Side-chain replacements in a minibinder against a Propionibacteriaceae methyltransferase

The target was a SAM-dependent methyltransferase from Propionibacteriaceae, possibly just one domain of it. Its site comprised an exposed strand, neighbouring loops and a helical patch with aromatic side chains.

Target sequence: MSAQRAAAQCWQAIAAVLTGERPEPPARPDWRADSVADWLVSLGWDRQALGERRRHCQQERLVWPDRLPDDLASGLEFARYSALLAEVRRLLGVDGLPSAIHHGPRIIGPAEERLLREVPPHSVQS

Starting binder, 64 residues: SNEKFVKEIKRVLKLTDKQFARAKRQADRVVSKYGNIDEAYIDEKNREYTFATEPGFVITYKVQ

Folding the sequences together gives this model.
């Protein structure tokens, strides 16, 4: 169903940009930031783990949040996704950090490299 | 906001006034379409700059 699928896509997009992985979304996703945050914590991505990932990416000149995969971006309810992501980042302590300006090219990390290697995704099939 | 990113881009890449104005428009367009800019990358060698937004969009421009 489109409403349930829209929420699942949004959850997966949030996980993808915060962790670089595409974990299977839960069976009954809602639009609550605390639900998404609890899910990420259950996968091992708590405040400490995400903070460590962000610091690692900054040290290595990797973009974080990660680039949103094109197939997850297609048809995404952008305003809803953006608002939910911002709240999840706040709940997990990875919001409001000082903006960064890096001198030198960005580094394509393993998560983005995997995406680029896997050939353009098929059109939406769900 | 974007001002600090575009000013540093101008300084590092030694942008002309016209190039600086273009970079400002590009940053504003990025924010309008893809959310707030969280990080920027300035590649002096290739004369490129990249904006990375909070929602996970990464947009690269070459100095024209």
């Amino acid at each position: 169903m489109s409403a349930q699928r829209a929420a699942a896509q949004c959850w997966q997009a949030i996980a993808a940009v915060l962790t670089g992985e595409r974990p299977e979304p839960p069976a009954r996703p809602d639009w609550r930031a605390d639900s998404v945050a609890d899910w990420l914590v259950s996968l091992g991505w708590d405040r400490q783990a995400l903070g460590e990932r962000r610091r690692h990416c900054q040290q290595e000149r990797l973009v974080w949040p990660d680039r949103l995969p094109d197939d997850l971006a297609s048809g995404l309810e952008f305003a809803r996704y953006s608002a939910l992501l911002a709240e999840v980042r706040r709940l997990l302590g990875v919001d409001g950090l000082p903006s960064a300006i890096h001198h030198g090219p960005r580094i394509i990390g393993p998560a983005e490299e995997r995406l680029l290697r896997e050939v353009p995704p098929h059109s939406v099939q769900s | 906001s974007n001002e600090k990113f575009v000013k540093e881009i101008k300084r590092v890449l030694k942008l002309t006034d016209k190039q600086f104005a273009r970079a400002k428009r590009q940053a504003d367009r990025v924010v309008s379409k893809y959310g707030n800019i969280d990080e920027a990358y300035i590649d002096e060698k290739n004369r490129e700059y990249t904006f990375a937004t909070e929602p996970g969009f990464v947009i690269t421009y070459k100095v024209q």

Every structure and outcome here was computed, and nothing was measured at the bench.

The binder's first strand paired with the target backbone at Ala100, His102 and Gly104, while its first helix lay against target Ile101 and His103. The turn leading into its third strand met target Phe78 and Tyr81. All replacements were in the binder, and each mutant was compared with the reference, meaning the best design so far.

The first mutant was P55G+V58I. Binder Pro55 had rested against target Phe78 and Tyr81, and Val58 against target Val63, Arg67 and Arg106. The modelled interaction got weaker, and the binder could not be placed reliably. Glycine may have loosened the turn, or isoleucine crowded its neighbours, but the two effects could not be separated.

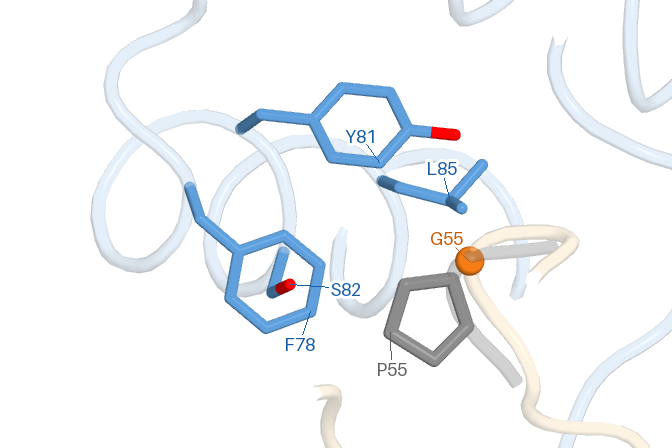
P55G beside target Phe78, Tyr81, Ser82 and Leu85, with the old side chain gray, the new one orange and target residues blue. Dashes in these pictures mark polar contacts in a single prediction; only those that persist from model to model count as bonds in the text.

I42M changed a residue that touched target Ile101 and made backbone hydrogen bonds with target His102 and Gly104. It underperformed in silico and gave no trustworthy binding geometry. Beta-branched isoleucine favors strands, so flexible methionine may have supported the pairing less well.

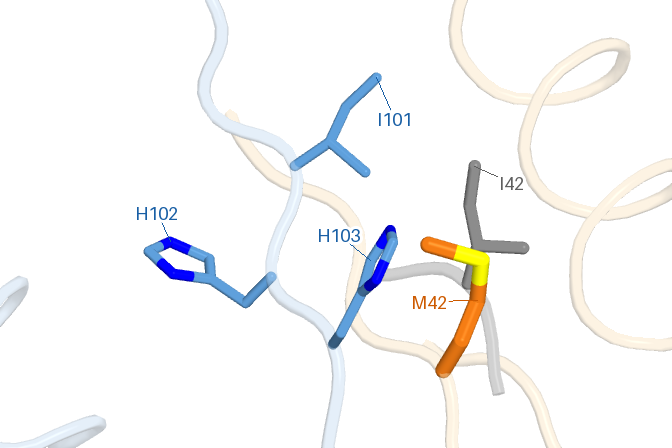
I42M with target Ile101, His102 and His103.

In V12S+A40D, binder Val12 had only grazed target His103, whereas Ala40 had paired with the backbone of target Ala100 and His102. The result was a predicted loss, with the binder's position left uncertain. A charge in the paired strand or a less hydrophobic helix could each have been responsible.

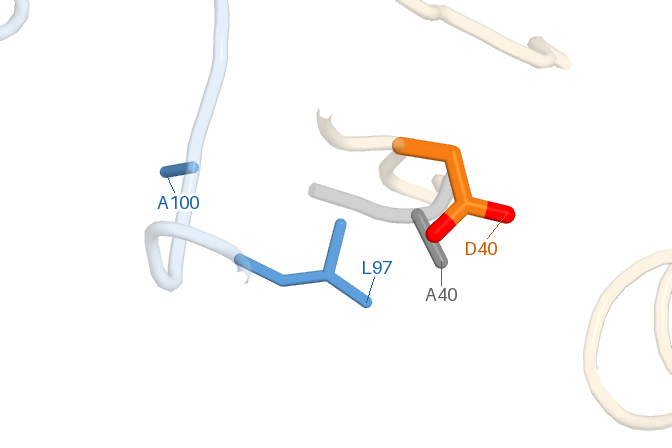
A40D near target Leu97 and Ala100.

I37V shortened a binder loop residue that had no consistent contact with the target. The modelled interaction was essentially unchanged. Valine made no lasting contact either, and the starting design remained the reference.

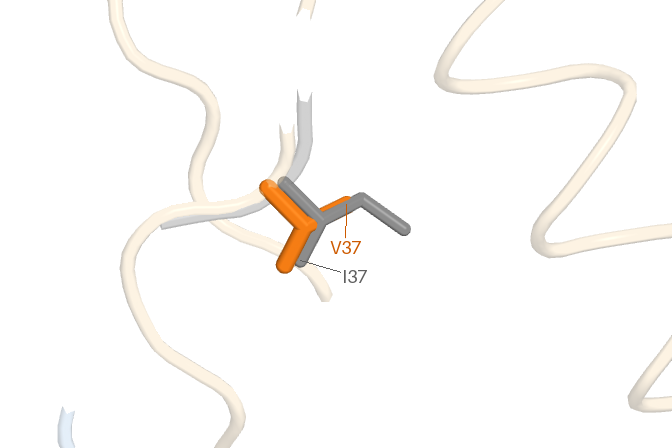
I37V, with no target residue close enough to draw.

A40F+T60M combined a replacement at the strand-pairing Ala40 with one at binder Thr60, which had brushed target Arg106. This mutant underperformed in silico, and no dependable complex emerged. A phenyl ring may have been too bulky for position 40, though the methionine could also have contributed.

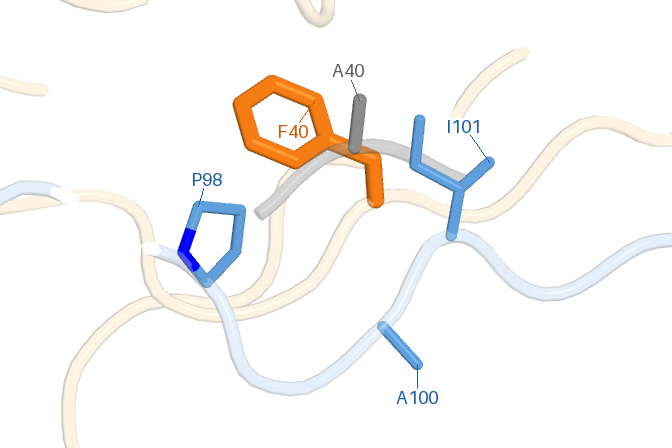
A40F alongside target Pro98, Ala100 and Ile101.

D38H replaced an aspartate whose contact was a backbone hydrogen bond with target Ala100. The predicted gain was large, and this became the reference. His38 kept that bond and added one to the backbone of target Trp64. Histidine can donate a side-chain hydrogen bond, which charged aspartate cannot, so it probably helped tie the binder's strand to that target loop.

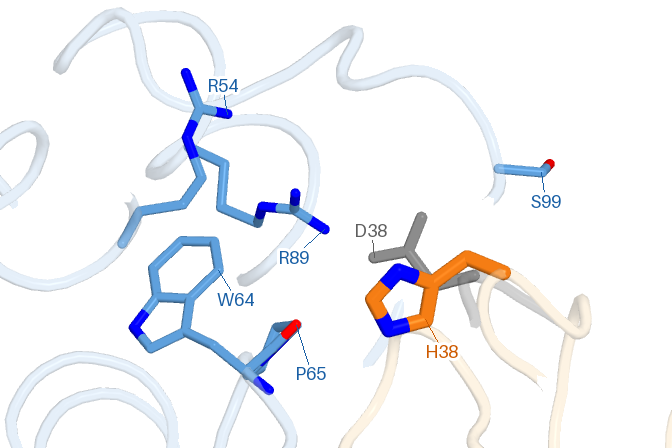
D38H among target Arg54, Trp64, Pro65, Arg89 and Ser99.

P55L was then tried on the His38 design. Besides touching target Phe78 and Tyr81, the proline had hydrogen-bonded to Tyr81 through its backbone. The modelled interaction got much weaker. Yet leucine kept those contacts and reached target Ser82, while binder Glu8 and Thr50 gained contact with target His103 and Arg106, respectively. The contacts did not explain the loss.

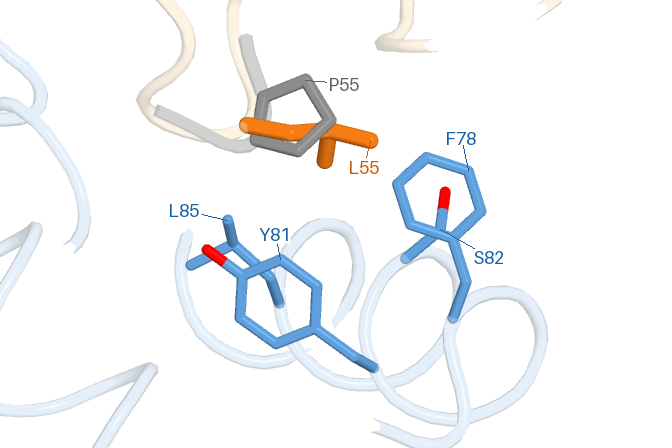
P55L against target Phe78, Tyr81, Ser82 and Leu85.

P55K put a long, charged side chain at the same aromatic patch and brought a predicted loss. Lys55 touched target Phe78 and Ser82 and kept the backbone bond, but no longer nestled against Tyr81. Binder Tyr41 picked up target Arg61. Charge may have suited this patch poorly, although leucine's failure showed that it was not the only consideration.

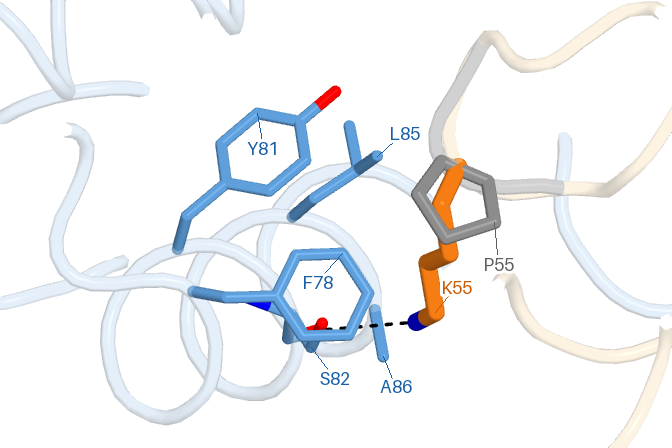
P55K with target Phe78, Tyr81, Ser82, Leu85 and Ala86.

Y41Q removed a ring that lay against target Val63, His102 and Arg106. The mutant underperformed badly in silico. Gln41 kept His102 and both touched target Ile107 and bonded to its backbone, but gave up Val63 and Arg106. Binder Glu39 gained contacts, while the bonds from binder His38 to target Trp64 and binder Glu8 to target His103 disappeared. A broad ring was probably needed to bridge these parts of the target.

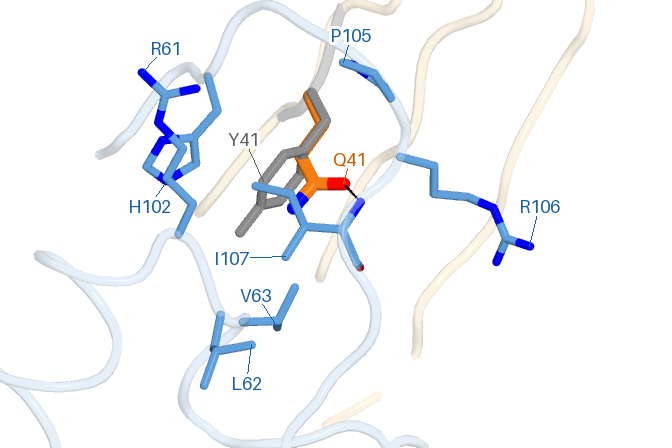
Y41Q surrounded by target Arg61, Val63, His102, Arg106 and Ile107.

H38K exchanged the histidine that bonded to target Trp64 and Ala100, and the modelled interaction weakened. Lysine retained both bonds and touched target Pro65, and binder Glu39 gained a bond to target His102. Hydrogen bonding alone therefore seemed insufficient, and histidine's compact ring may have fitted better than a flexible, charged chain.

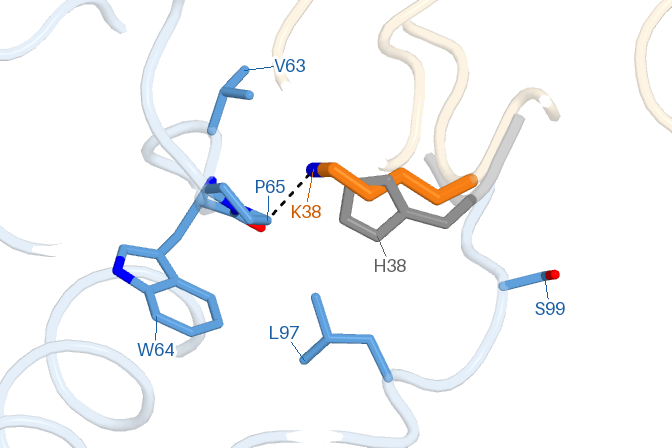
H38K near target Val63, Trp64, Pro65, Leu97 and Ser99.

Y41W enlarged the ring lying against target Val63, His102 and Arg106. It outperformed the reference in silico and was carried forward with D38H. Trp41 had the same partners, while binder Glu39 gained hydrogen bonds to target His102 and the Trp64 backbone, and binder Asp43 reached target Gly104. The wider indole plausibly covered the surface better and settled the surrounding strand.

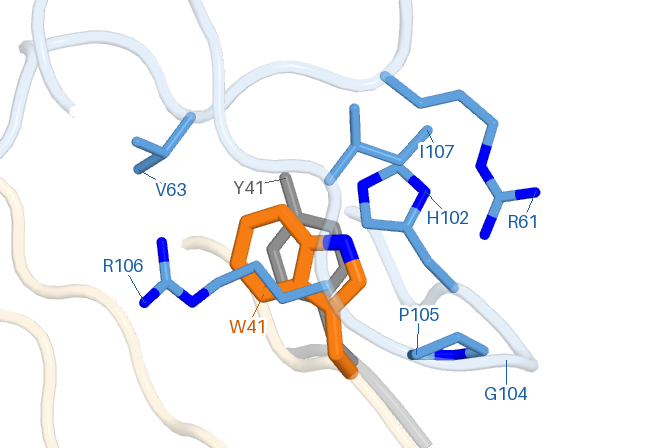
Y41W with target Arg61, Val63, His102, Pro105 and Arg106.

Y34F removed the hydroxyl from a residue in the binder's second helix that only skimmed target Phe78. Predicted binding stayed about level, and the replacement was not kept. Phenylalanine made the same glancing contact, suggesting the hydroxyl mattered little.

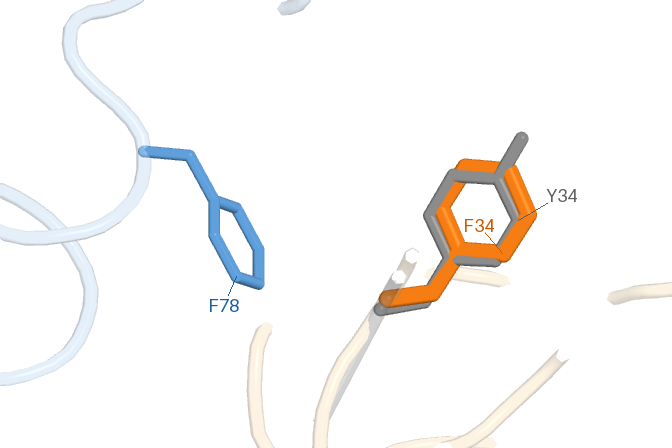
Y34F beside target Phe78.

N2Q+W41F changed binder Asn2, which had no regular target partner, and Trp41, which covered target Val63, His102 and Arg106. A large predicted loss followed. Gln2 stayed clear of the target and Phe41 kept the same partners, but binder Asp43 lost target Gly104. Position 41 was the likelier cause, since phenylalanine lacks the reach and polar group of tyrosine or tryptophan, though it was not tested alone.

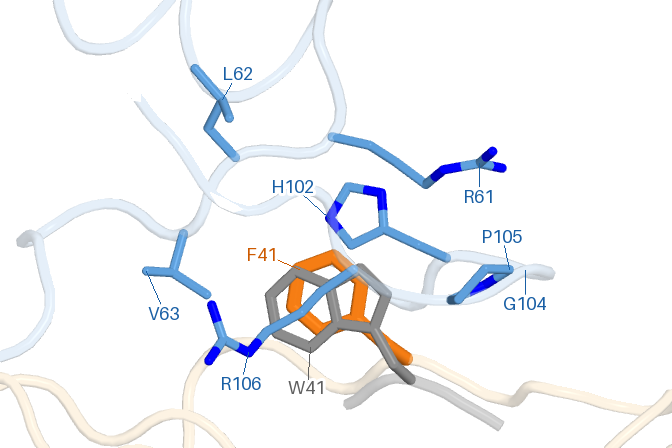
W41F amid target Arg61, Val63, His102, Gly104 and Arg106.

P55L was tried again, now with Trp41 present and the proline still against target Phe78 and Tyr81. This time the modelled interaction hardly changed, so the reference stood. Leucine again added target Ser82. With the same local contacts as before, the differing outcome suggested that its effect depended on the rest of the binder.

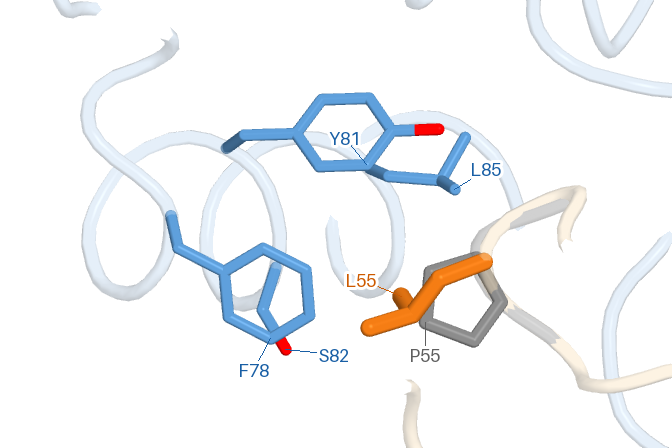
P55L in the Trp41 design, facing target Phe78, Tyr81, Ser82 and Leu85.

E39L+P55L paired that replacement at the aromatic patch with one at binder Glu39, which had hydrogen-bonded to target His102 and the Trp64 backbone. The modelled interaction got stronger, and both replacements entered the reference. Leu39 traded those bonds for contact with target Ala100, Leu55 again reached target Ser82, and binder Phe5 lost target Ser99. Because P55L alone had been neutral here, the gain probably came from Leu39, by itself or in concert with Leu55. A nonpolar side chain may have been easier to bury than glutamate.

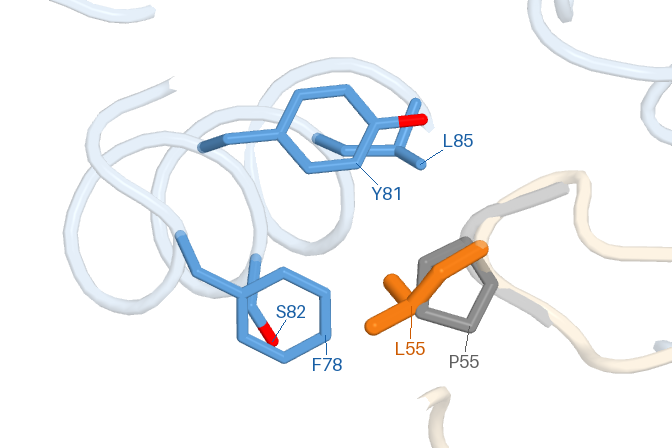
P55L within the double mutant, beside target Phe78, Tyr81, Ser82 and Leu85.

A40Y placed a large ring where alanine had paired with the backbone of target Ala100 and His102. It underperformed in silico. Tyr40 kept the pairing and touched target Ile101, and binder Phe5 regained target Ser99. However, binder Lys4 and Glu8 lost their hydrogen bonds to target Ser99 and His103, respectively, suggesting that the ring had nudged the first helix aside.

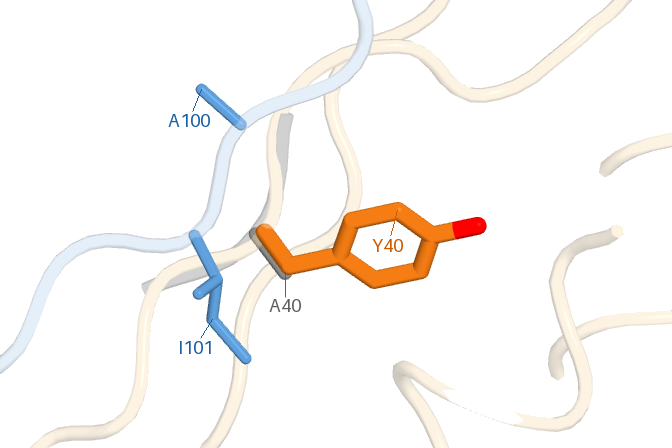
A40Y next to target Ala100 and Ile101.

A40K introduced a positive charge at the same strand-pairing alanine. The predicted loss was large, and no credible binding arrangement was found. Length and charge were probably both hard to accommodate there.

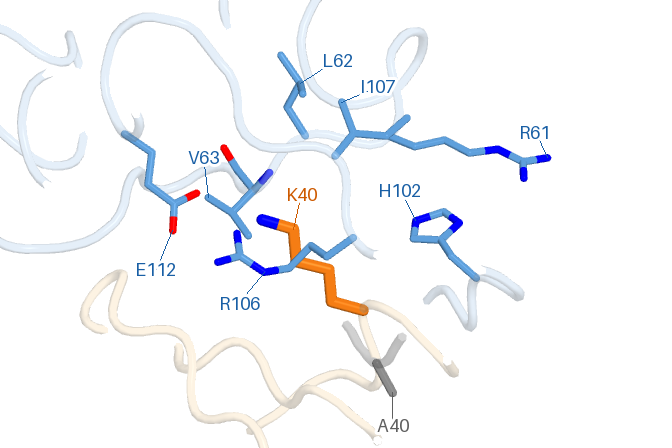
A40K overlaid on the reference pose, with target Arg61, Val63, His102, Arg106 and Glu112.

A40P altered the backbone through which alanine bonded to target Ala100 and His102. The modelled interaction became far weaker. Pro40 kept the His102 bond and touched target Ile101, but lost the Ala100 bond, as expected of a residue without an amide hydrogen. Binder Lys4 also lost its bond to target Ser99. Added contacts elsewhere with target Val63 and His102 apparently could not offset the broken pairing.

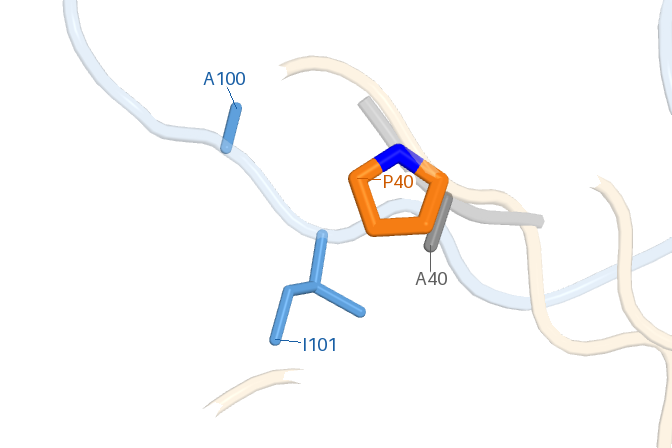
A40P with target Ala100 and Ile101.

H38F replaced the histidine that bonded to target Trp64 and Ala100 and by now also touched target Leu97. It underperformed severely in silico, with no reliable placement of the binder. Phenylalanine offers a ring but no side-chain hydrogen bond, so this position seemed to need histidine's polarity as well as its shape.

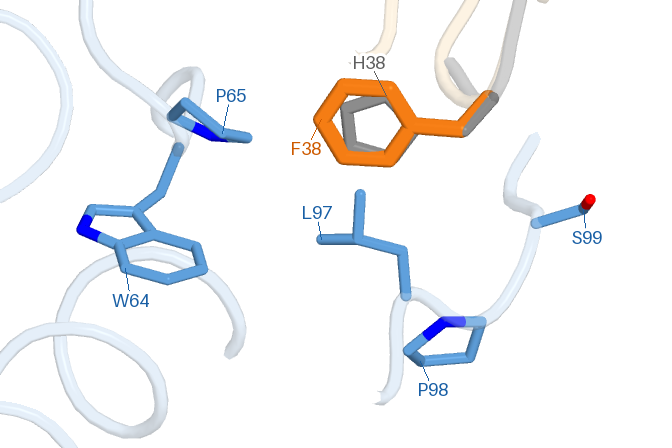
H38F overlaid on the reference pose, with target Trp64, Pro65, Leu97, Pro98 and Ser99.

The best design overall was D38H+E39L+Y41W+P55L. It far outperformed the start in silico, and its interface was predicted with confidence.

Final sequence: SNEKFVKEIKRVLKLTDKQFARAKRQADRVVSKYGNIHLAWIDEKNREYTFATELGFVITYKVQ

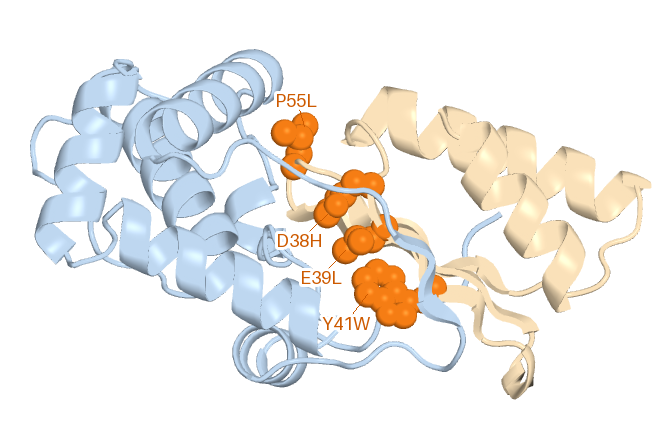
The whole final complex, with the target pale blue, the binder pale orange and side chains differing from the start as orange spheres.

For this target, the predictions favored an unbroken binder strand paired with target Ala100, His102 and Gly104. Along it, they preferred histidine at 38, reaching the target Trp64 backbone, a small alanine at 40, tryptophan at 41 across target Val63, His102 and Arg106, and isoleucine at 42. Leucine at 39, against target Ala100, was favored in company with Leu55. Binder Lys4, Phe5 and Glu8 supported the strand from the first helix by contacting target Ser99, Ile101 and His103.

At the target's Phe78 and Tyr81 patch, the predictions favored proline at binder position 55 or, depending on background, leucine, with binder Gly56 and Phe57 holding target Leu68 nearby. They disfavored bulk, charge or proline at 40, smaller side chains at 41, methionine at 42, lysine at 55, and aspartate, lysine or phenylalanine at 38. Extra contacts alone were a poor guide, since several mutants gained them and were still predicted to bind more weakly.